User: What surface does this minibinder cover on its target, a DUF982 domain-containing protein from Rhizobium?

Target sequence: MNQERVEFSEFILWEVPVFIRIGSGVRETIDGPREALEHLLNRWPAERGQQYESAKAACRLSVQHYGSLEEARDSFLSAAREAGVLA

Starting binder: SLERILRKARRIKRNIKRLRRRESSSSSQRIAEIRKLIKEAKKLIKELKDFFKENGGSGDDDFSDETYRFMLQYMRTLLARLRYALAEAA

The predicted pose of the binder on its target:
């Protein structure tokens, strides 16, 4: 069963989004673990620690319907604090 | 159809994100746009409920109880975010 369940991942939203700002960019609203994972993989600052790795893992599980939404959100918040991007 | 409902939901989500980015909008313009999106979201929730009543348990694999619950929760979350945005704009 290698077909990803990604087609439903866009419907998985946190009740309260997370707000981030990377560098001098605009304040962005992260609606859920799919968008969080996209930022972690493609747009995250280069200085990456343990919270970054934990957030990737938690968001990846949540996108696949196996992880807790709350845990994914908390992990992403911790990664955002670690990177200094929490807005 | 379910596809049409999904396209509408995706449009509402995109518009919520666009509202966050727009700096030139006046408070009244933002409020009017938010109220329009709230009306659209409420109508879409009704369309989903009506679609489920007509098609739930029909054997169509694209509209299981699980799919309905995901979509309903998604739309309710969008509506909640719109109501929050309206309160902030007022």

Model: The site spans helices, loops and a bit of strand, mixing hydrophobic, polar and charged side chains. All the structures and binding outcomes here are computed, and none is measured.

User: For the first round, is weaker binding predicted with Lys17Ile in the binder?

Model: Yes, weaker binding is predicted. The mutation replaces a positive charge in the first helix with a branched hydrocarbon. Neither version has a reliable pose, so contacts cannot explain the decline. The starting sequence remains the best design so far.

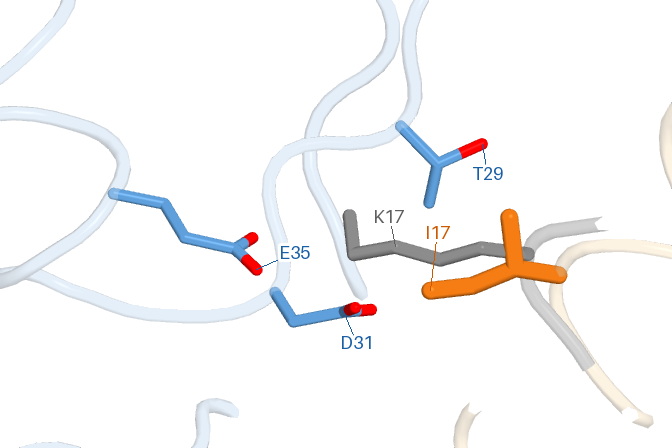
Lys17Ile beside target Thr29, Asp31 and Glu35, with the old side chain gray, the new one orange and target residues blue. The close-ups each come from a single predicted structure, whose polar contacts are dashed; only those that persist from model to model count as bonds in the text.

User: Does Leu6Ile improve the fit?

Model: No, predicted binding is about the same. Ile6, in the first helix, rests against target Phe11, but there is no dependable earlier pose to compare. Leu6 stays.

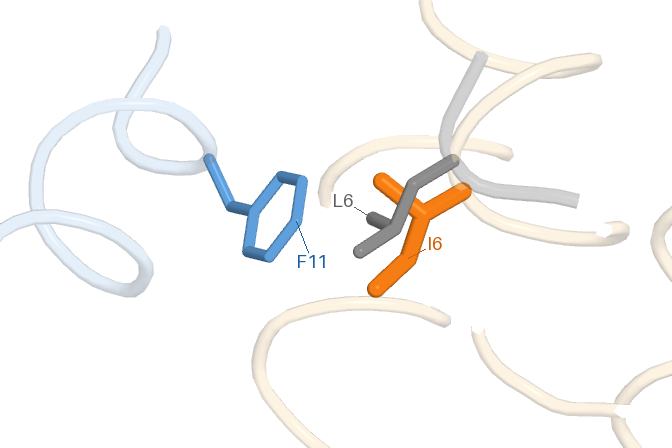
Leu6Ile with target Phe11.

User: Would Thr67Glu hurt how the binder sticks?

Model: No, it should help, according to the prediction. Where the pose was uncertain, Glu67 in the third helix now forms a salt bridge with target Arg5 and lies against target Phe8. Its longer, charged side chain may help settle the binder in place. This becomes the best design so far.

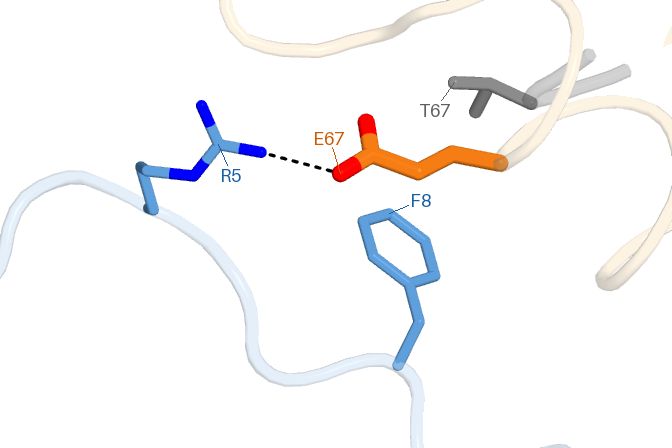
Thr67Glu with target Arg5 and Phe8.

User: Would one expect Lys13Tyr + Tyr74Asn to bind less well than that?

Model: Yes, weaker binding is expected. Binder Lys13 touched target Asp31 and paired with Glu35, while binder Tyr74 lay against target Phe11 and Leu13. With the charge gone from one position and the ring from the other, no clear pose remains. Either loss could be responsible, and both mutations are dropped.

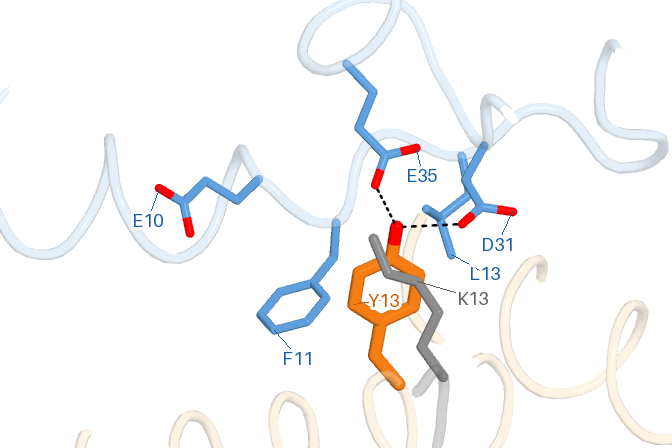
Lys13Tyr with target Glu10, Phe11, Leu13, Asp31 and Glu35.

User: Does Tyr74Phe + Thr77Ile make the surfaces more complementary?

Model: Yes, predicted binding improves. In the third helix, Phe74 keeps the contacts with target Phe11 and Leu13, and Ile77 reaches target Glu15 as well as the Leu13 that threonine touched. Both mutations remove a hydroxyl, which plausibly suits this greasy patch, though this round cannot divide the credit. Binder Arg21 also gains a salt bridge to target Glu28, and binder Phe70 shifts from target His65 to Tyr66. Both mutations are kept.

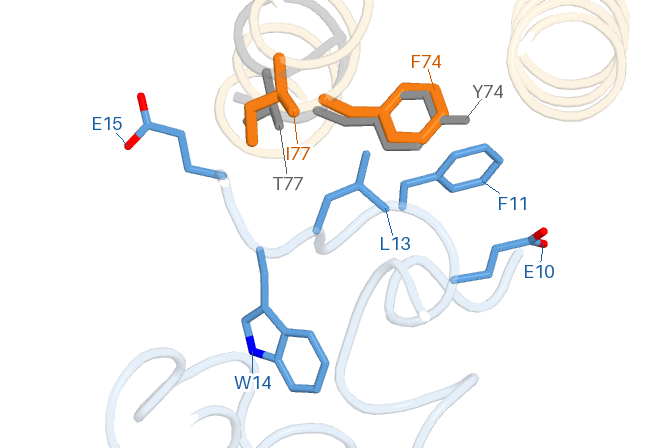
Tyr74Phe + Thr77Ile with target Glu10, Phe11, Leu13, Trp14 and Glu15.

User: Would Leu6Ile + Lys17Asn weaken the hold?

Model: Yes, it's predicted to hurt. Binder Leu6 touched target Val6 and Phe11, whereas isoleucine only grazes Phe11. Binder Lys17 had salt bridges to target Asp31 and Glu35 and a hydrogen bond to the Thr29 backbone, but the short, neutral asparagine just brushes Asp31. The lost charge is the likelier cause, since Leu6Ile alone made little difference, albeit in an earlier design. Neither is kept.

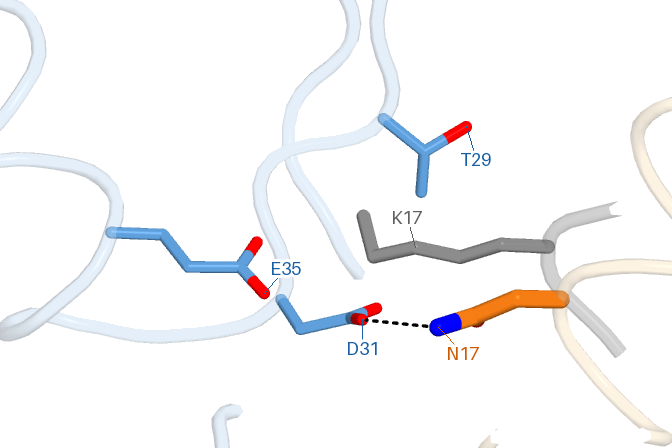
Lys17Asn with target Thr29, Asp31 and Glu35.

User: Is poorer binding expected from Ile77Ala?

Model: Yes, far weaker binding is predicted. Isoleucine covered target Leu13 and Glu15, and with alanine the binder has no reliable pose. A lone methyl group presumably cannot fill that space, so Ile77 stays.

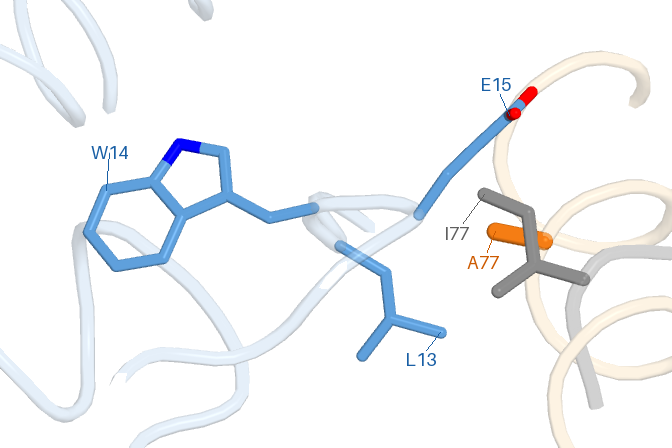
Ile77Ala with target Leu13, Trp14 and Glu15.

User: Does Glu66Trp improve the interface?

Model: No, modelled binding worsens. Binder Glu66, in the third helix, had no consistent contact, and the large tryptophan only skims target Phe8. Binder Arg21 loses its salt bridge, and Phe70 slips back from target Tyr66 to His65. The ring seems to offer too little here to offset those shifts, and it is not adopted.

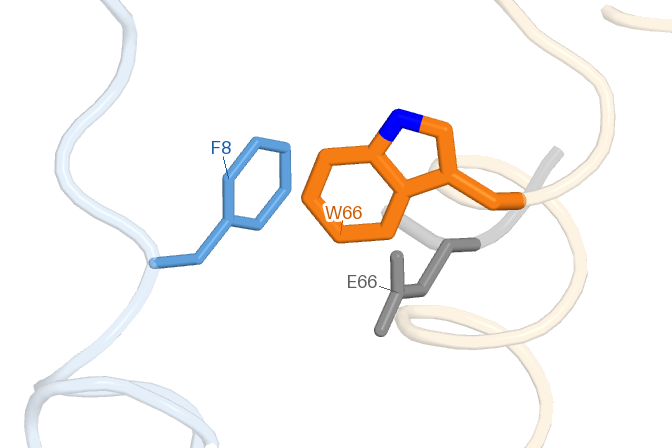
Glu66Trp with target Phe8.

User: Would Lys13His + Arg81Trp hurt binding?

Model: No, it is predicted to help. Binder Lys13 had salt bridges to target Asp31 and Glu35, and histidine makes a hydrogen bond to Asp31 instead. Binder Arg81, in the third helix, paired with Asp31, touched Pro17 and hydrogen bonded to the Trp14 backbone, while tryptophan finds no lasting partner. These contacts do not explain the gain, but the pair joins the best design so far.

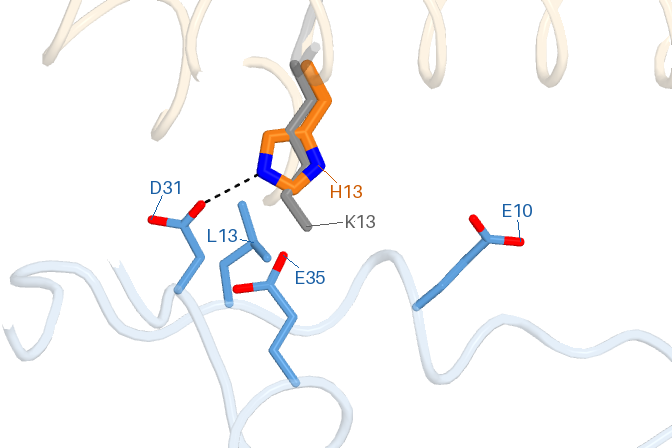
Lys13His with target Glu10, Leu13, Asp31 and Glu35.

User: Would one expect the Phe74Tyr variant to bind less well?

Model: Yes, much weaker binding is expected. Either ring lies against target Phe11 and Leu13, so the added hydroxyl may be costly to bury or may nudge the binder aside. Binder Leu6 loses target Phe8, and binder Phe70 trades target Ile12 and Tyr66 for His65, although Trp81 gains contacts with target Leu13 and Glu15. Phe74 stays, and the result suggests it contributed to the earlier gain alongside Ile77.

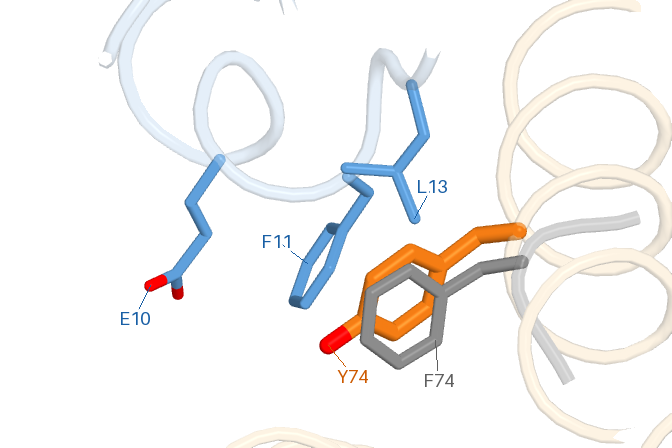
Phe74Tyr with target Glu10, Phe11 and Leu13.

User: Does Ala80Ser give a better fit?

Model: Yes, computed binding improves. Neither residue at this third-helix position holds a contact with the target. Its neighbour Trp81, however, now settles against target Leu13 and Pro17 and hydrogen bonds to the Glu15 backbone. The benefit may therefore be indirect, through how the tryptophan sits. Ser80 is carried forward.

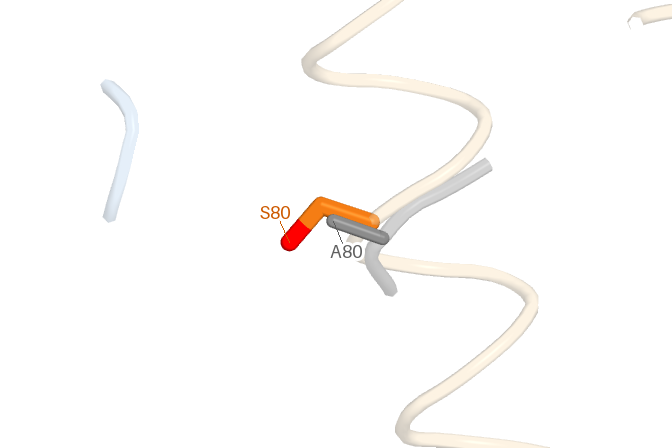
Ala80Ser, with no target residue close enough to be drawn.

User: Would Phe70Ile loosen the binder's grip?

Model: No, it is predicted to tighten it. Phe70, in the third helix, leaned on target Tyr66, and isoleucine keeps that contact while adding target Phe11. A compact, branched side chain may fit between the two rings better than another ring does. This is now the best design so far.

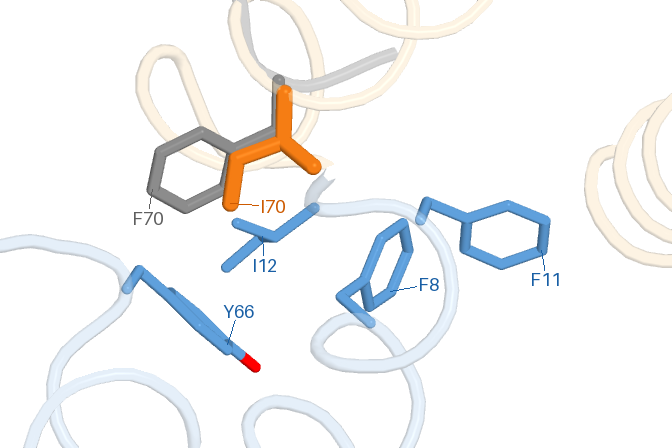
Phe70Ile with target Phe8, Phe11, Ile12 and Tyr66.

User: Is weaker binding expected with Ala9Lys?

Model: Yes, far weaker binding is predicted. Ala9, in the first helix, only just reaches target Phe11, and with lysine no dependable pose is found. There is probably no room for a long, charged side chain so close to that ring. Alanine stays.

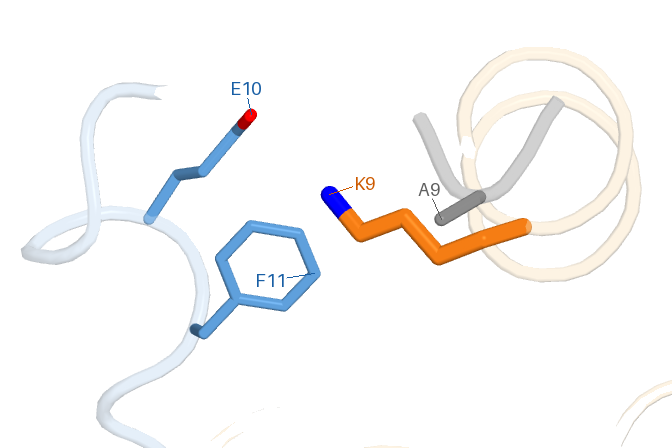
Ala9Lys with target Glu10 and Phe11.

User: Does His13Lys + Glu66Tyr improve complementarity?

Model: No, predicted binding worsens. At binder position 13, lysine swaps the hydrogen bond to target Asp31 for packing there and a salt bridge to Glu35. Binder Glu66 had come to rest on target Tyr66, whereas the new tyrosine touches and hydrogen bonds to target His65. Binder Lys17 gains a hydrogen bond to the target Thr29 backbone, but Trp81 loses its hold on target Leu13, Glu15 and Pro17, which may outweigh the gains. Neither mutation can be blamed alone, and both are dropped.

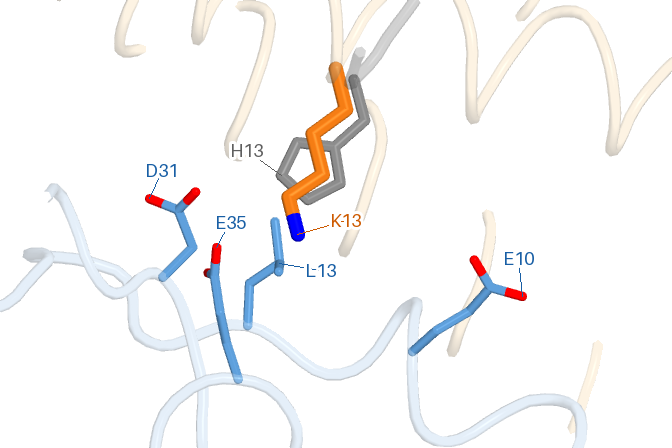
His13Lys with target Glu10, Leu13, Asp31 and Glu35.

User: Would Glu23Arg + Glu66Trp do any harm?

Model: No, the prediction shows no real effect. Glu23, in a binder loop, had no regular partner, and arginine there brings its positive charge near target Arg27. Binder Trp66 lies against target Arg5 and His65 instead of Tyr66, while binder Phe63 loses target Phe8. Gains and losses may cancel, and the pair is not kept.

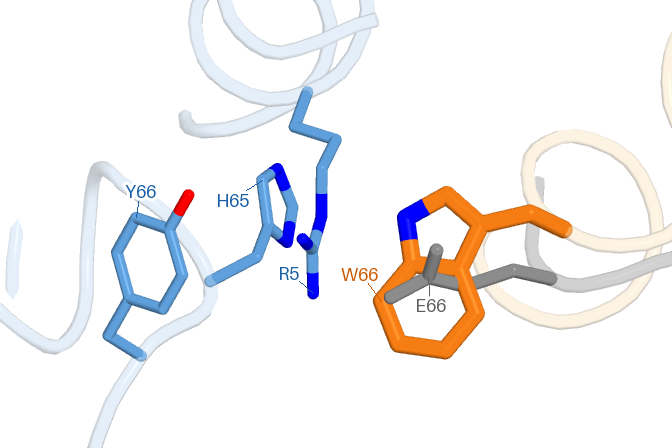
Glu66Trp with target Arg5, His65 and Tyr66.

User: Should one expect Lys17Asn + Met71Gly to bind less well?

Model: Yes, weaker binding is expected. Asparagine again gives up the salt bridges to target Asp31 and Glu35. Met71, in the third helix, covered target Phe8 and Phe11, which glycine cannot do, and binder Phe63 also leaves Phe8. Glycine tends to destabilize helices too, so either mutation could explain the decline. Both are set aside.

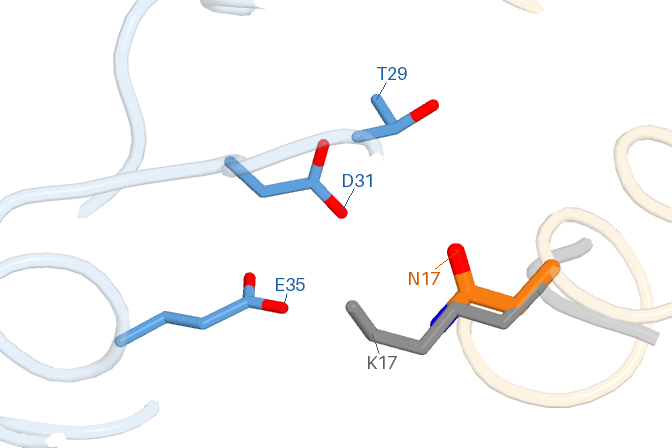
Lys17Asn with target Thr29, Asp31 and Glu35.

User: Does Leu2Phe + Glu66Trp make a better match?

Model: No, modelled binding is essentially unchanged. Leu2, in the first helix, only grazed target Phe8, and phenylalanine sits against it. Binder Trp66 exchanges target Tyr66 for Arg5, Phe8 and His65, but binder Phe63 loses Phe8. The new rings may simply take over its role, so the best design so far stands.

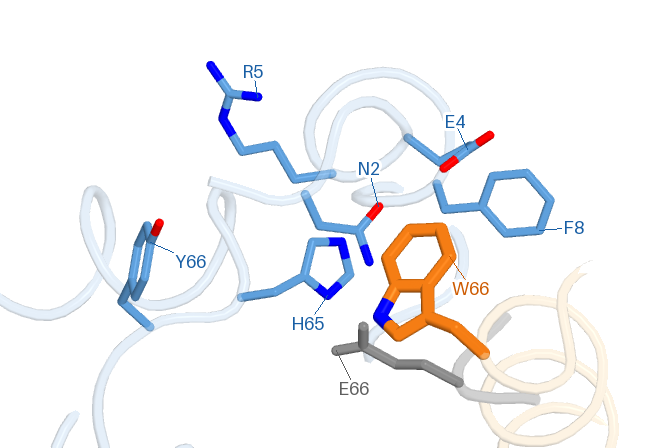
Glu66Trp with target Asn2, Glu4, Arg5, Phe8, His65 and Tyr66.

User: Would Glu66Trp alone hurt this design?

Model: No, little change is predicted. Tryptophan rests on target His65 in place of Tyr66, and binder Glu67 ends up near the similarly charged target Glu7. This mutation was unfavorable in an earlier design, so its effect seems to depend on its surroundings. Glu66 stays.

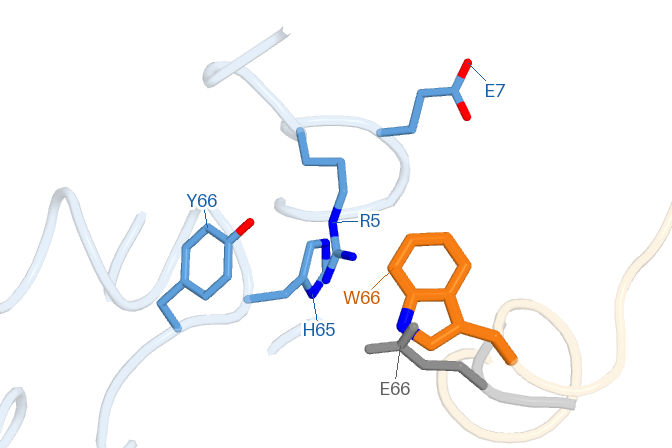
Glu66Trp with target Arg5, Glu7, His65 and Tyr66.

User: Which design comes out best overall?

Model: The one carrying Lys13His + Thr67Glu + Phe70Ile + Tyr74Phe + Thr77Ile + Ala80Ser + Arg81Trp. It is predicted to bind far better than the start, with a well-defined interface.

Final binder: SLERILRKARRIHRNIKRLRRRESSSSSQRIAEIRKLIKEAKKLIKELKDFFKENGGSGDDDFSDEEYRIMLQFMRILLSWLRYALAEAA

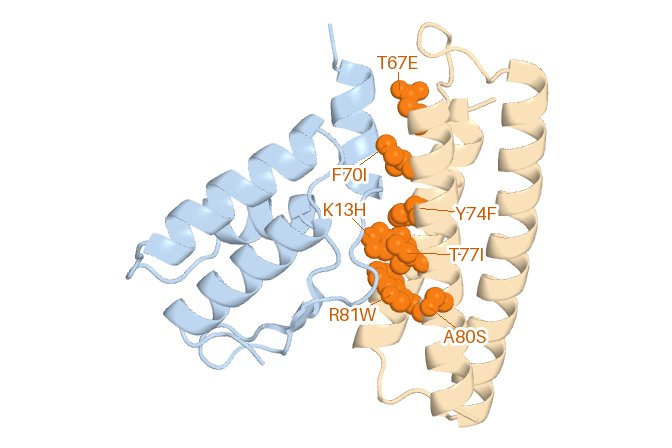
The whole final complex, with the target pale blue, the binder pale orange and side chains that differ from the start as orange spheres.

User: So what does this target want from a binder?

Model: The predictions favor a hydrophobic face over target Phe8, Phe11 and Leu13, supplied by binder Leu6, Phe63, Ile70, Met71, Phe74 and Ile77. Position 74 does best with a ring lacking a hydroxyl, and positions 70 and 77 with branched hydrocarbon side chains. Binder Trp81, helped apparently by Ser80, extends this face to target Pro17. Binder Glu67 lies on target Phe8, though it ends up near Glu4 and without its early salt bridge.

Beside that face, they favor positive or hydrogen-bonding partners for the target's acids. Binder Arg10 pairs with target Glu10, Lys17 with Asp31 and Glu35, and Arg20 with Asp31, to which His13 also hydrogen bonds. The two arginines are never varied, so their value is inferred from contacts.

The predictions argue against a long, charged side chain at binder position 9, alanine at 77, tyrosine at 74 and loss of the charge at 17. A large ring at binder position 66 brings no predicted gain, even when it adds contacts.